# Reshaping an antibody against a pit viper pyrin domain

Our target was pyrin domain-containing protein 1 from Crotalinae: MSVSVRDYIGKVLRDLTDDEFRRFKANLRDYQVGPGYENIPRGQLQNADALTVSDLLISYYCEDYAMEVASAVLMASNCMPQAQMLLGR

Our starting antibody Fv was: VH: EVKLEESGGGLVQPGGSMKLSCVASGITFSKYGQSWVRQSPEKGLEWVAEISSKSLKYATHYAASVKGRFTISRDDSKSSVYLQMNNLRPEDTGIYYCTTGRFRIIRLQYWGQGTSLTVSS VL: DIVLTQSPASLAVSLGQRATISCRASESVKNVNINYLNWFQQRPGQPPKLLIYAASYLQSGVPARFSGSGSGTDFSLNIHPMEEDDTAMYFCQQNYKDVTTFGGGTKLEIK

Here is the predicted structure of the unmutated complex.
Amino acid sequence: MSVSVRDYIGKVLRDLTDDEFRRFKANLRDYQVGPGYENIPRGQLQNADALTVSDLLISYYCEDYAMEVASAVLMASNCMPQAQMLLGR
Amino acid sequence: EVKLEESGGGLVQPGGSMKLSCVASGITFSKYGQSWVRQSPEKGLEWVAEISSKSLKYATHYAASVKGRFTISRDDSKSSVYLQMNNLRPEDTGIYYCTTGRFRIIRLQYWGQGTSLTVSS
Amino acid sequence: DIVLTQSPASLAVSLGQRATISCRASESVKNVNINYLNWFQQRPGQPPKLLIYAASYLQSGVPARFSGSGSGTDFSLNIHPMEEDDTAMYFCQQNYKDVTTFGGGTKLEIK
């Protein structure tokens, strides 16, 4: 049984330290997303844990674009090992 | 191994039309963005057009020099991308490369060998 | 469109020495902390090949003697040590906005 994109992103985000995760959420808030999409509101990210952030990514961006946004924001957050996990899936 | 194979180039007169094709293998095509990049001695490398993946709603963008004359399209069921070129000019002469990448930052990750287009009387 | 200006246009470097190629963008290519600036190598008779993405990250299979640096508008590609096979054209490329552009290229050869 394959791991869903939602669960995989959540697992990758749980691998971050607390400082890295706070940085990820801040950078996700500010990241310029593609045409036809909107940023996840600050209020929804503020106290979200890794699985909640994964749910929000999927809800706002669908599976494939959520992977791209998460990868880019991980790179922007100096979390290259985790970004590479998503790039290689 | 990712492979991109362009076809459809050749000699065409100014004002003519030509359609380029590129077939991809070794990727899940629907998750990748597709682009055409051309190269000439006079202009070097010049990005021509792109079409995004399904998740980015197949959005298209064109270089100003070709907008209104060229149309990029894709057929995910055939793992293929196309470039319809109308009202061709001598300045469109060059080698046309098909390129692909999964994410925007690496849109031009993989390249084909190119197909030659000559626009001349 | 964002104009990329490469310098020098041509560079000759002795084997084992350091080659440095510059790329300047007419406006920032940075989204948050990600620079949408890539480097390509084109050997004679071959298509371009991605070397560096996001200013500083090596594409799979690219030797560690290639490195990239810079942010915003000013970027550099470094090759150290210079090897015979590095004789090629090098291009920077940006895709920050909807329109992708390339630098004019730098010809690198062995001195």

The site was largely helical, with acidic Asp64 and Glu68, nonpolar Met67, Met75, Ala76, Met80 and Leu87, and loop residues including Tyr31, Gln32 and Tyr37. Numbering runs sequentially along each chain, without an antibody scheme.

Every structure was modelled, and every verdict on binding is a prediction rather than a measurement. A script chose the mutations, applying them to the best design so far, which we'll call the template.

## Heavy-chain p.Ser55Gln

Glutamine at this CDR-H2 position left predicted binding about the same. Serine's backbone had hydrogen-bonded to target Tyr37, whereas glutamine rested against target Asp64, apparently an even trade. We kept the template.

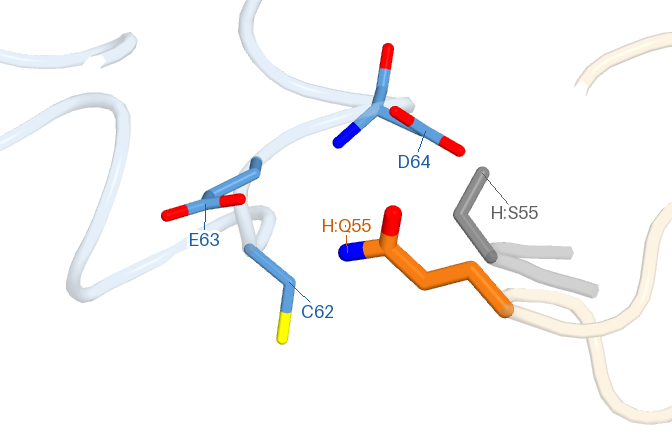
Heavy-chain p.Ser55Gln near target Cys62, Glu63 and Asp64, with the old side chain gray, the new one orange and target residues blue. Only one of the repeated predictions is pictured each time, with dashes for its possible hydrogen bonds; the text follows the consensus of the predictions, so the two can differ.

## Heavy-chain p.Phe103Trp and light-chain p.Asn33Tyr

This pair brought a large predicted loss and was dropped. Phe103 in CDR-H3 had nestled against target Met67, Glu68 and Leu87, while Asn33 in CDR-L1 had hydrogen-bonded to the backbone of target Ala76. Both replacements were bulkier, so crowding is plausible, but the mutant could not be placed reliably and we cannot single out either mutation.

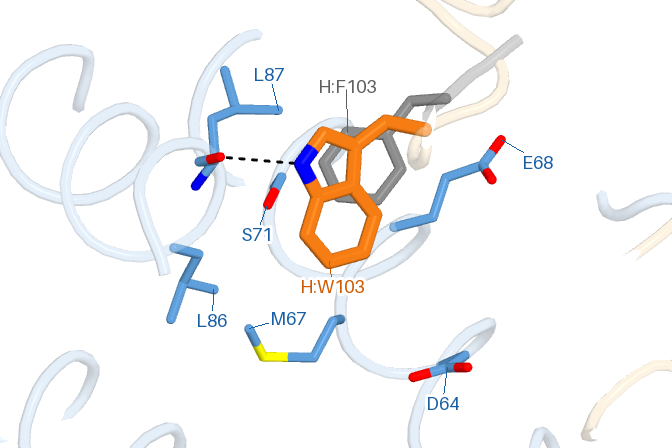
Heavy-chain p.Phe103Trp with target Met67, Glu68 and Leu87.

## Heavy-chain p.Arg102Lys

This CDR-H3 mutant performed on a par with the template in silico and was not adopted. Lysine kept both the positive charge and the hydrogen bond to target Arg89's backbone, suggesting either basic residue could serve. Elsewhere, heavy-chain Ser55 switched its hydrogen bond from target Tyr37 to Asp64, against which heavy-chain Lys31 stopped packing.

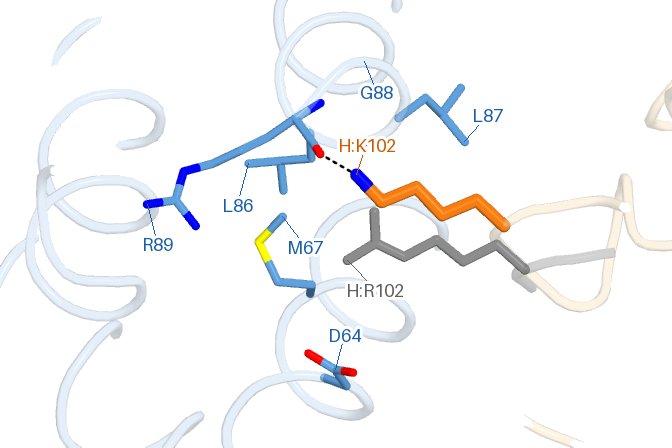
Heavy-chain p.Arg102Lys near target Leu87, Gly88 and Arg89.

## Heavy-chain p.Lys31Thr and p.Leu56Ile, light-chain p.Ile34Ser

Predicted binding was far weaker, so the template stayed. Lys31 had formed a salt bridge with target Asp64, Leu56 had touched target Tyr37 and Tyr65, and Ile34 had covered target Met75 and Ala76. Losing a charge, reshaping one nonpolar side chain or making another small and polar could each have hurt. No trustworthy pose emerged to tell us more.

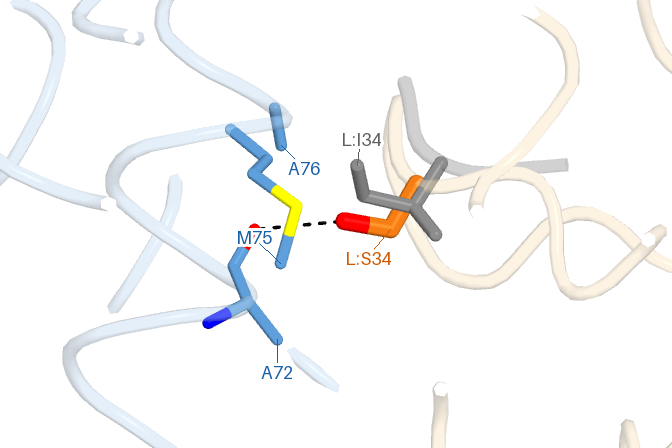
Light-chain p.Ile34Ser with target Ala72, Met75 and Ala76.

## Heavy-chain p.Ser55Asp

Aspartate made no appreciable predicted difference and was set aside. It preserved the backbone hydrogen bond to target Tyr37 and added packing and a hydrogen bond to target Asp64's backbone. But it also brought two negative charges together, which may have cancelled the benefit.

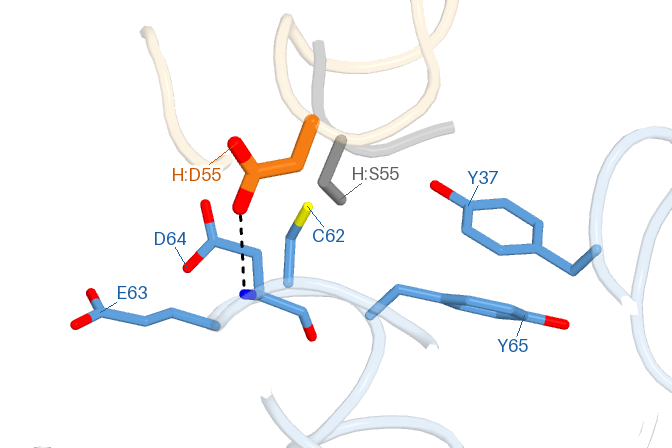
Heavy-chain p.Ser55Asp beside target Tyr37 and Asp64.

## Heavy-chain p.Leu56Phe and p.Gln109Leu

This mutant was predicted to bind far more tightly and became the template. Where leucine had touched target Tyr37 and Tyr65, phenylalanine lay against Asp64 and Tyr65. Heavy-chain Ser55 moved its hydrogen bond to Asp64, and heavy-chain Lys31 stopped packing there, but those shifts had also accompanied p.Arg102Lys without benefit.

Position 109 in CDR-H3 made no lasting target contact before or after. A broad aromatic face beside Tyr65 is therefore the likelier explanation, though the mutations were never separated.

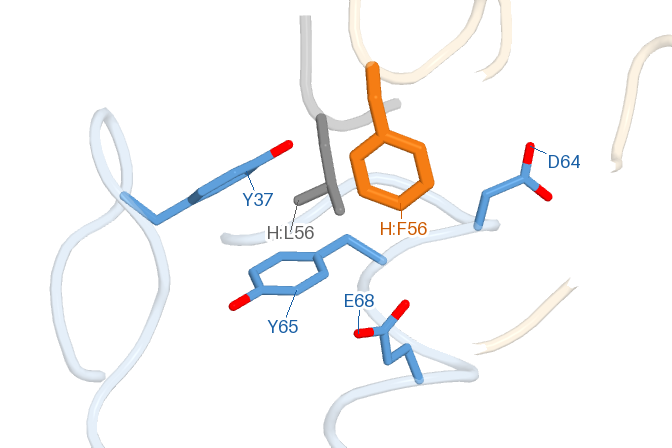
Heavy-chain p.Leu56Phe with target Tyr37, Asp64 and Tyr65.

## Heavy-chain p.Ile105Val, light-chain p.Val29Leu and p.Asn95Ser

Here we saw a predicted gain, and all three mutations were carried forward. Ile105 in CDR-H3 had grazed target Met75, and the smaller valine grazed Leu87 instead. Neither light-chain position engaged the target consistently, before or after. The contacts don't explain this result.

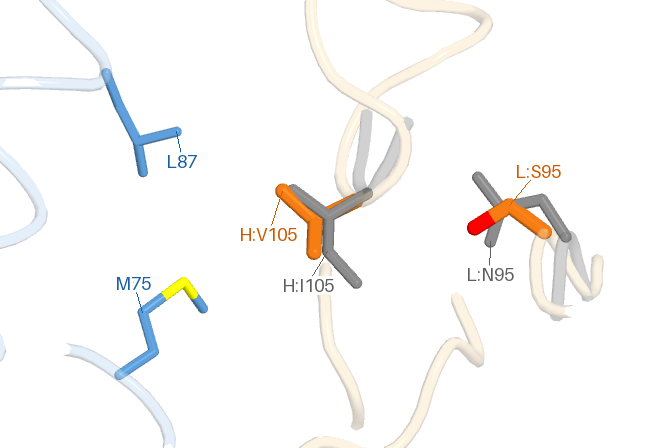
Heavy-chain p.Ile105Val and light-chain p.Asn95Ser, with target Met75 and Leu87.

## Heavy-chain p.Phe56His and p.Leu108Met

This pair underperformed in silico and was discarded. Phenylalanine had packed against target Asp64 and Tyr65, but the smaller, more polar histidine only brushed Asp64. Position 108 had no stable contact in either form, so the lost packing is our main suspect.

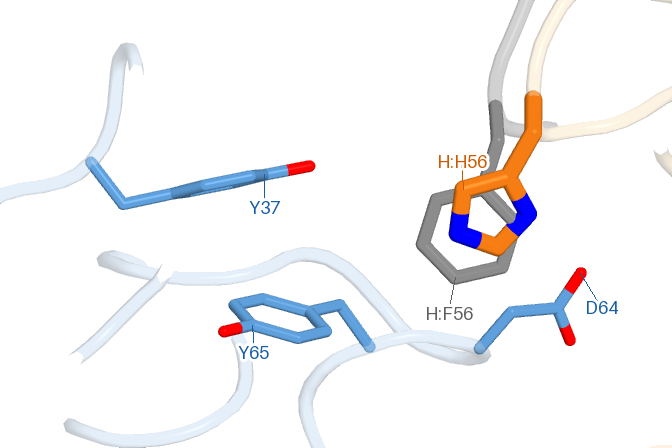
Heavy-chain p.Phe56His near target Asp64 and Tyr65.

## Heavy-chain p.Ser55Arg and p.Phe56Asp

With these neighbors changed, predicted binding was much weaker, and we retained the template. Arginine replaced serine's hydrogen bond to target Asp64 with a salt bridge, which sounds attractive. Aspartate, however, gave up phenylalanine's contacts with Asp64 and Tyr65. Swapping a nonpolar ring for an acid near another acid probably outweighed anything arginine offered.

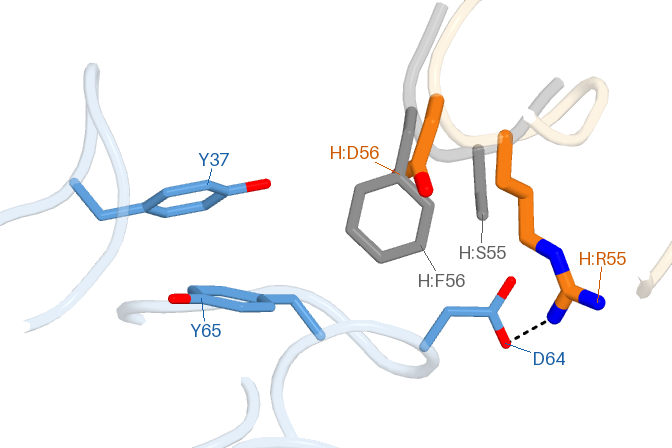
Heavy-chain p.Ser55Arg and p.Phe56Asp with target Asp64 and Tyr65.

## Heavy-chain p.Arg104His and light-chain p.Tyr57Lys

The result was a predicted loss, and neither mutation was kept. Arg104 in CDR-H3 had only skimmed target Glu68, whereas histidine's backbone hydrogen-bonded to it. In CDR-L2, lysine still touched target Met80, as tyrosine had, but light-chain Tyr53 lost its own contact there. A charged side chain may suit methionine poorly, though removing arginine's charge near Glu68 could also have mattered.

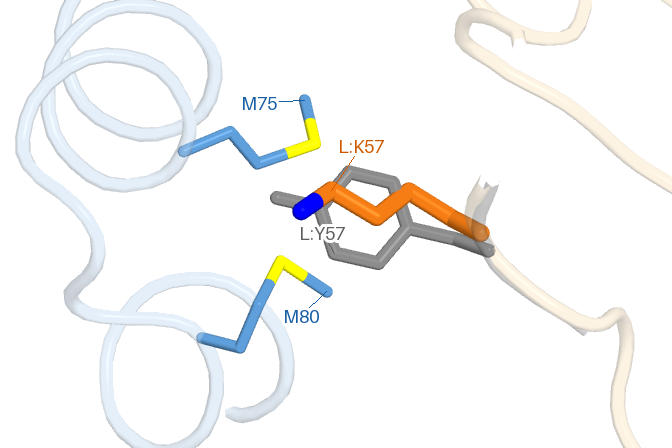
Light-chain p.Tyr57Lys beside target Met75 and Met80.

## Heavy-chain p.Phe56Tyr and light-chain p.Val32Ser

This mutant was predicted to bind more weakly, leaving the template in place. Tyrosine held on to target Tyr65 but not Asp64. Valine in CDR-L1 had spanned target Asn27, Asp30 and Tyr31, while serine reached only Tyr31.

Light-chain Asn31 and Asn33 also lost their hydrogen bonds to the target backbone. New contacts with target Glu68, Ala72 and Leu87 apparently did not compensate, and either mutation could have contributed.

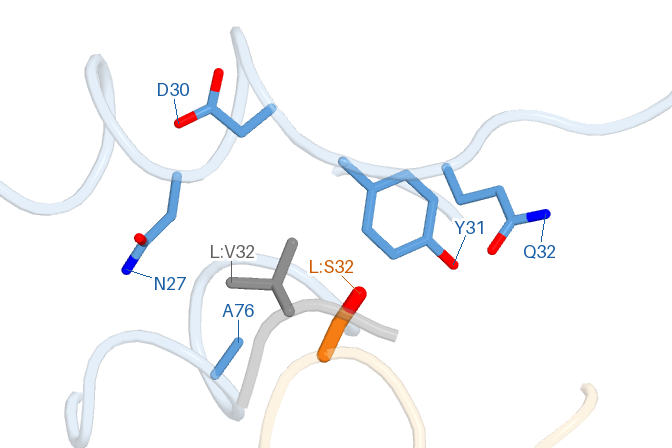
Light-chain p.Val32Ser with target Asn27, Asp30 and Tyr31.

## Light-chain p.Tyr57Phe and p.Tyr96Val

Predicted binding was weaker for this pair, which went no further. Phenylalanine preserved the packing against target Met80, and light-chain Tyr53 picked up target Leu87. But Tyr96 in CDR-L3 had hydrogen-bonded to target Gln32, and valine made no lasting contact. That missing bond is a reasonable, unproven explanation.

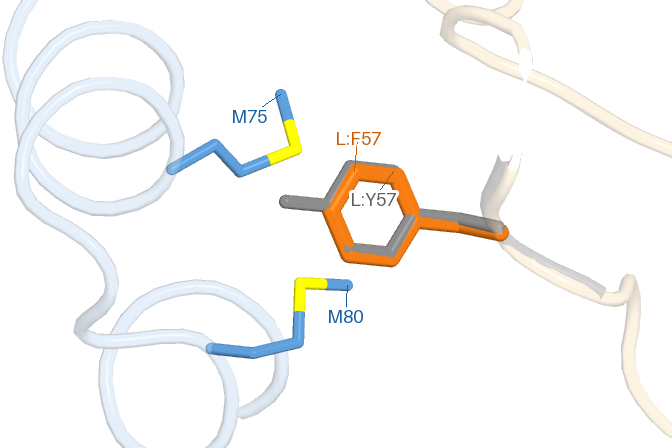
Light-chain p.Tyr57Phe near target Met75 and Met80.

## Heavy-chain p.Ser55Ala and p.Arg104Trp, light-chain p.Tyr96Phe

In silico, this combination underperformed the template and was not retained. Alanine still touched target Asp64 but lacked serine's hydrogen bond, and phenylalanine lost tyrosine's bond to target Gln32. Tryptophan packed against target Glu68 and bonded to it through the backbone, where arginine had scarcely reached. The two deleted hydroxyls, or the lost positive charge, may have cost more than that packing returned.

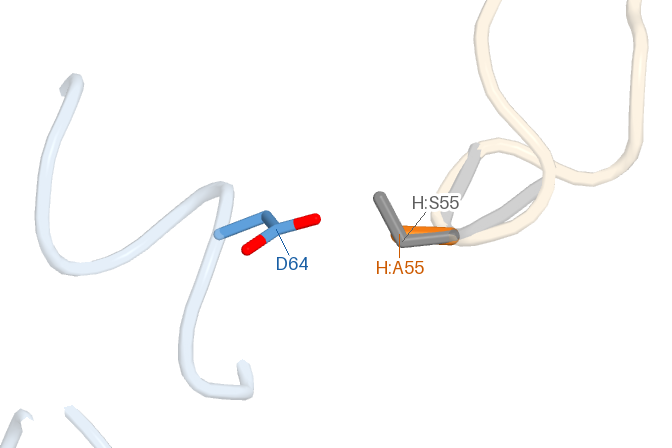
Heavy-chain p.Ser55Ala beside target Asp64.

## Light-chain p.Tyr36Arg

This single CDR-L1 mutation caused a large predicted loss and was rejected. Yet arginine hydrogen-bonded to target Tyr31 just as tyrosine had, and contacts with target Glu68 and Leu87 appeared elsewhere. So the contacts don't account for it. Perhaps the ring supported the loop, or a charge was costly to bury here.

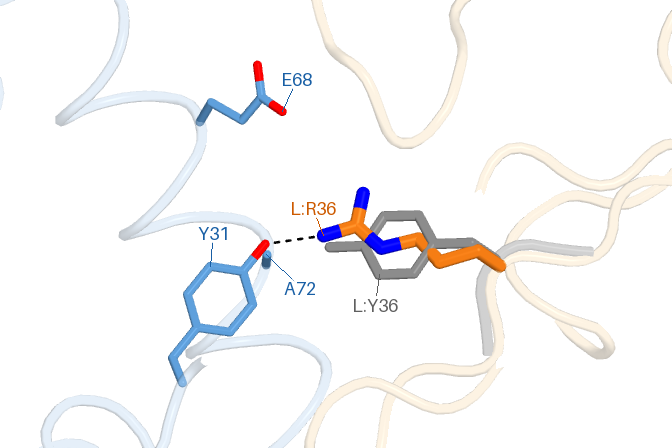
Light-chain p.Tyr36Arg with target Tyr31, Glu68 and Ala72.

## Light-chain p.Ile34Leu

Leucine in this CDR-L1 position outperformed the template in silico and was adopted. It kept isoleucine's contacts with target Met75 and Ala76 and extended to Ala72. Light-chain Tyr53 gained target Leu87, although light-chain Asn33 lost its hydrogen bond to Ala76. The two side chains are the same size, so branching farther from the backbone probably fitted this nonpolar helix face better.

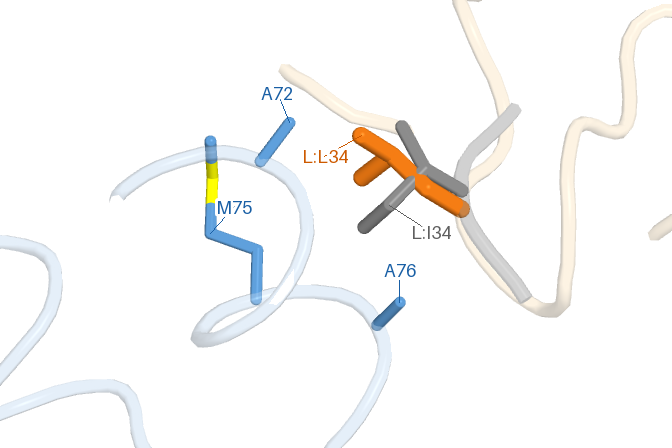
Light-chain p.Ile34Leu against target Ala72, Met75 and Ala76.

## The final design

That mutant was our best overall, with a confidently modelled interface and far stronger predicted binding than the start. It carried heavy-chain p.Leu56Phe, p.Ile105Val and p.Gln109Leu, with light-chain p.Val29Leu, p.Ile34Leu and p.Asn95Ser.

Its sequence was: VH: EVKLEESGGGLVQPGGSMKLSCVASGITFSKYGQSWVRQSPEKGLEWVAEISSKSFKYATHYAASVKGRFTISRDDSKSSVYLQMNNLRPEDTGIYYCTTGRFRVIRLLYWGQGTSLTVSS VL: DIVLTQSPASLAVSLGQRATISCRASESLKNVNLNYLNWFQQRPGQPPKLLIYAASYLQSGVPARFSGSGSGTDFSLNIHPMEEDDTAMYFCQQSYKDVTTFGGGTKLEIK

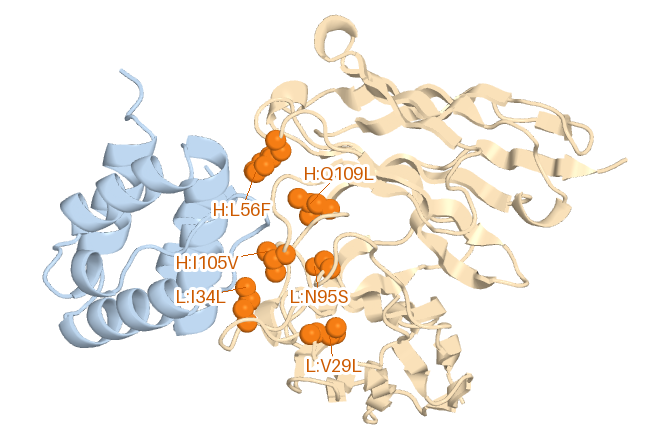
The final complex, with the target pale blue, the binder pale orange and side chains that differ from the start as orange spheres.

## What this target wants

On the heavy chain, the predictions favored phenylalanine at 56 against target Asp64 and Tyr65, with Lys31 and Ser55 as polar partners for Asp64. Phe103 stayed against target Met67, Glu68 and Leu87, while position 102 accepted arginine or lysine.

On the light chain, they favored leucine at 34 over target Ala72, Met75 and Ala76, and tyrosine at 36 beside target Tyr31. The best design also kept Val32 against target Asn27 and Asp30, Tyr53 and Tyr57 around target Met80, and Tyr96.

The clearest thing to avoid was arginine at light-chain 36. Less certainly, because mutations came in groups, the predictions disfavored polar replacements at heavy-chain 56 or light-chain 32 and 34, extra bulk at heavy-chain 103 or light-chain 33, and removing the hydroxyl of light-chain Tyr96.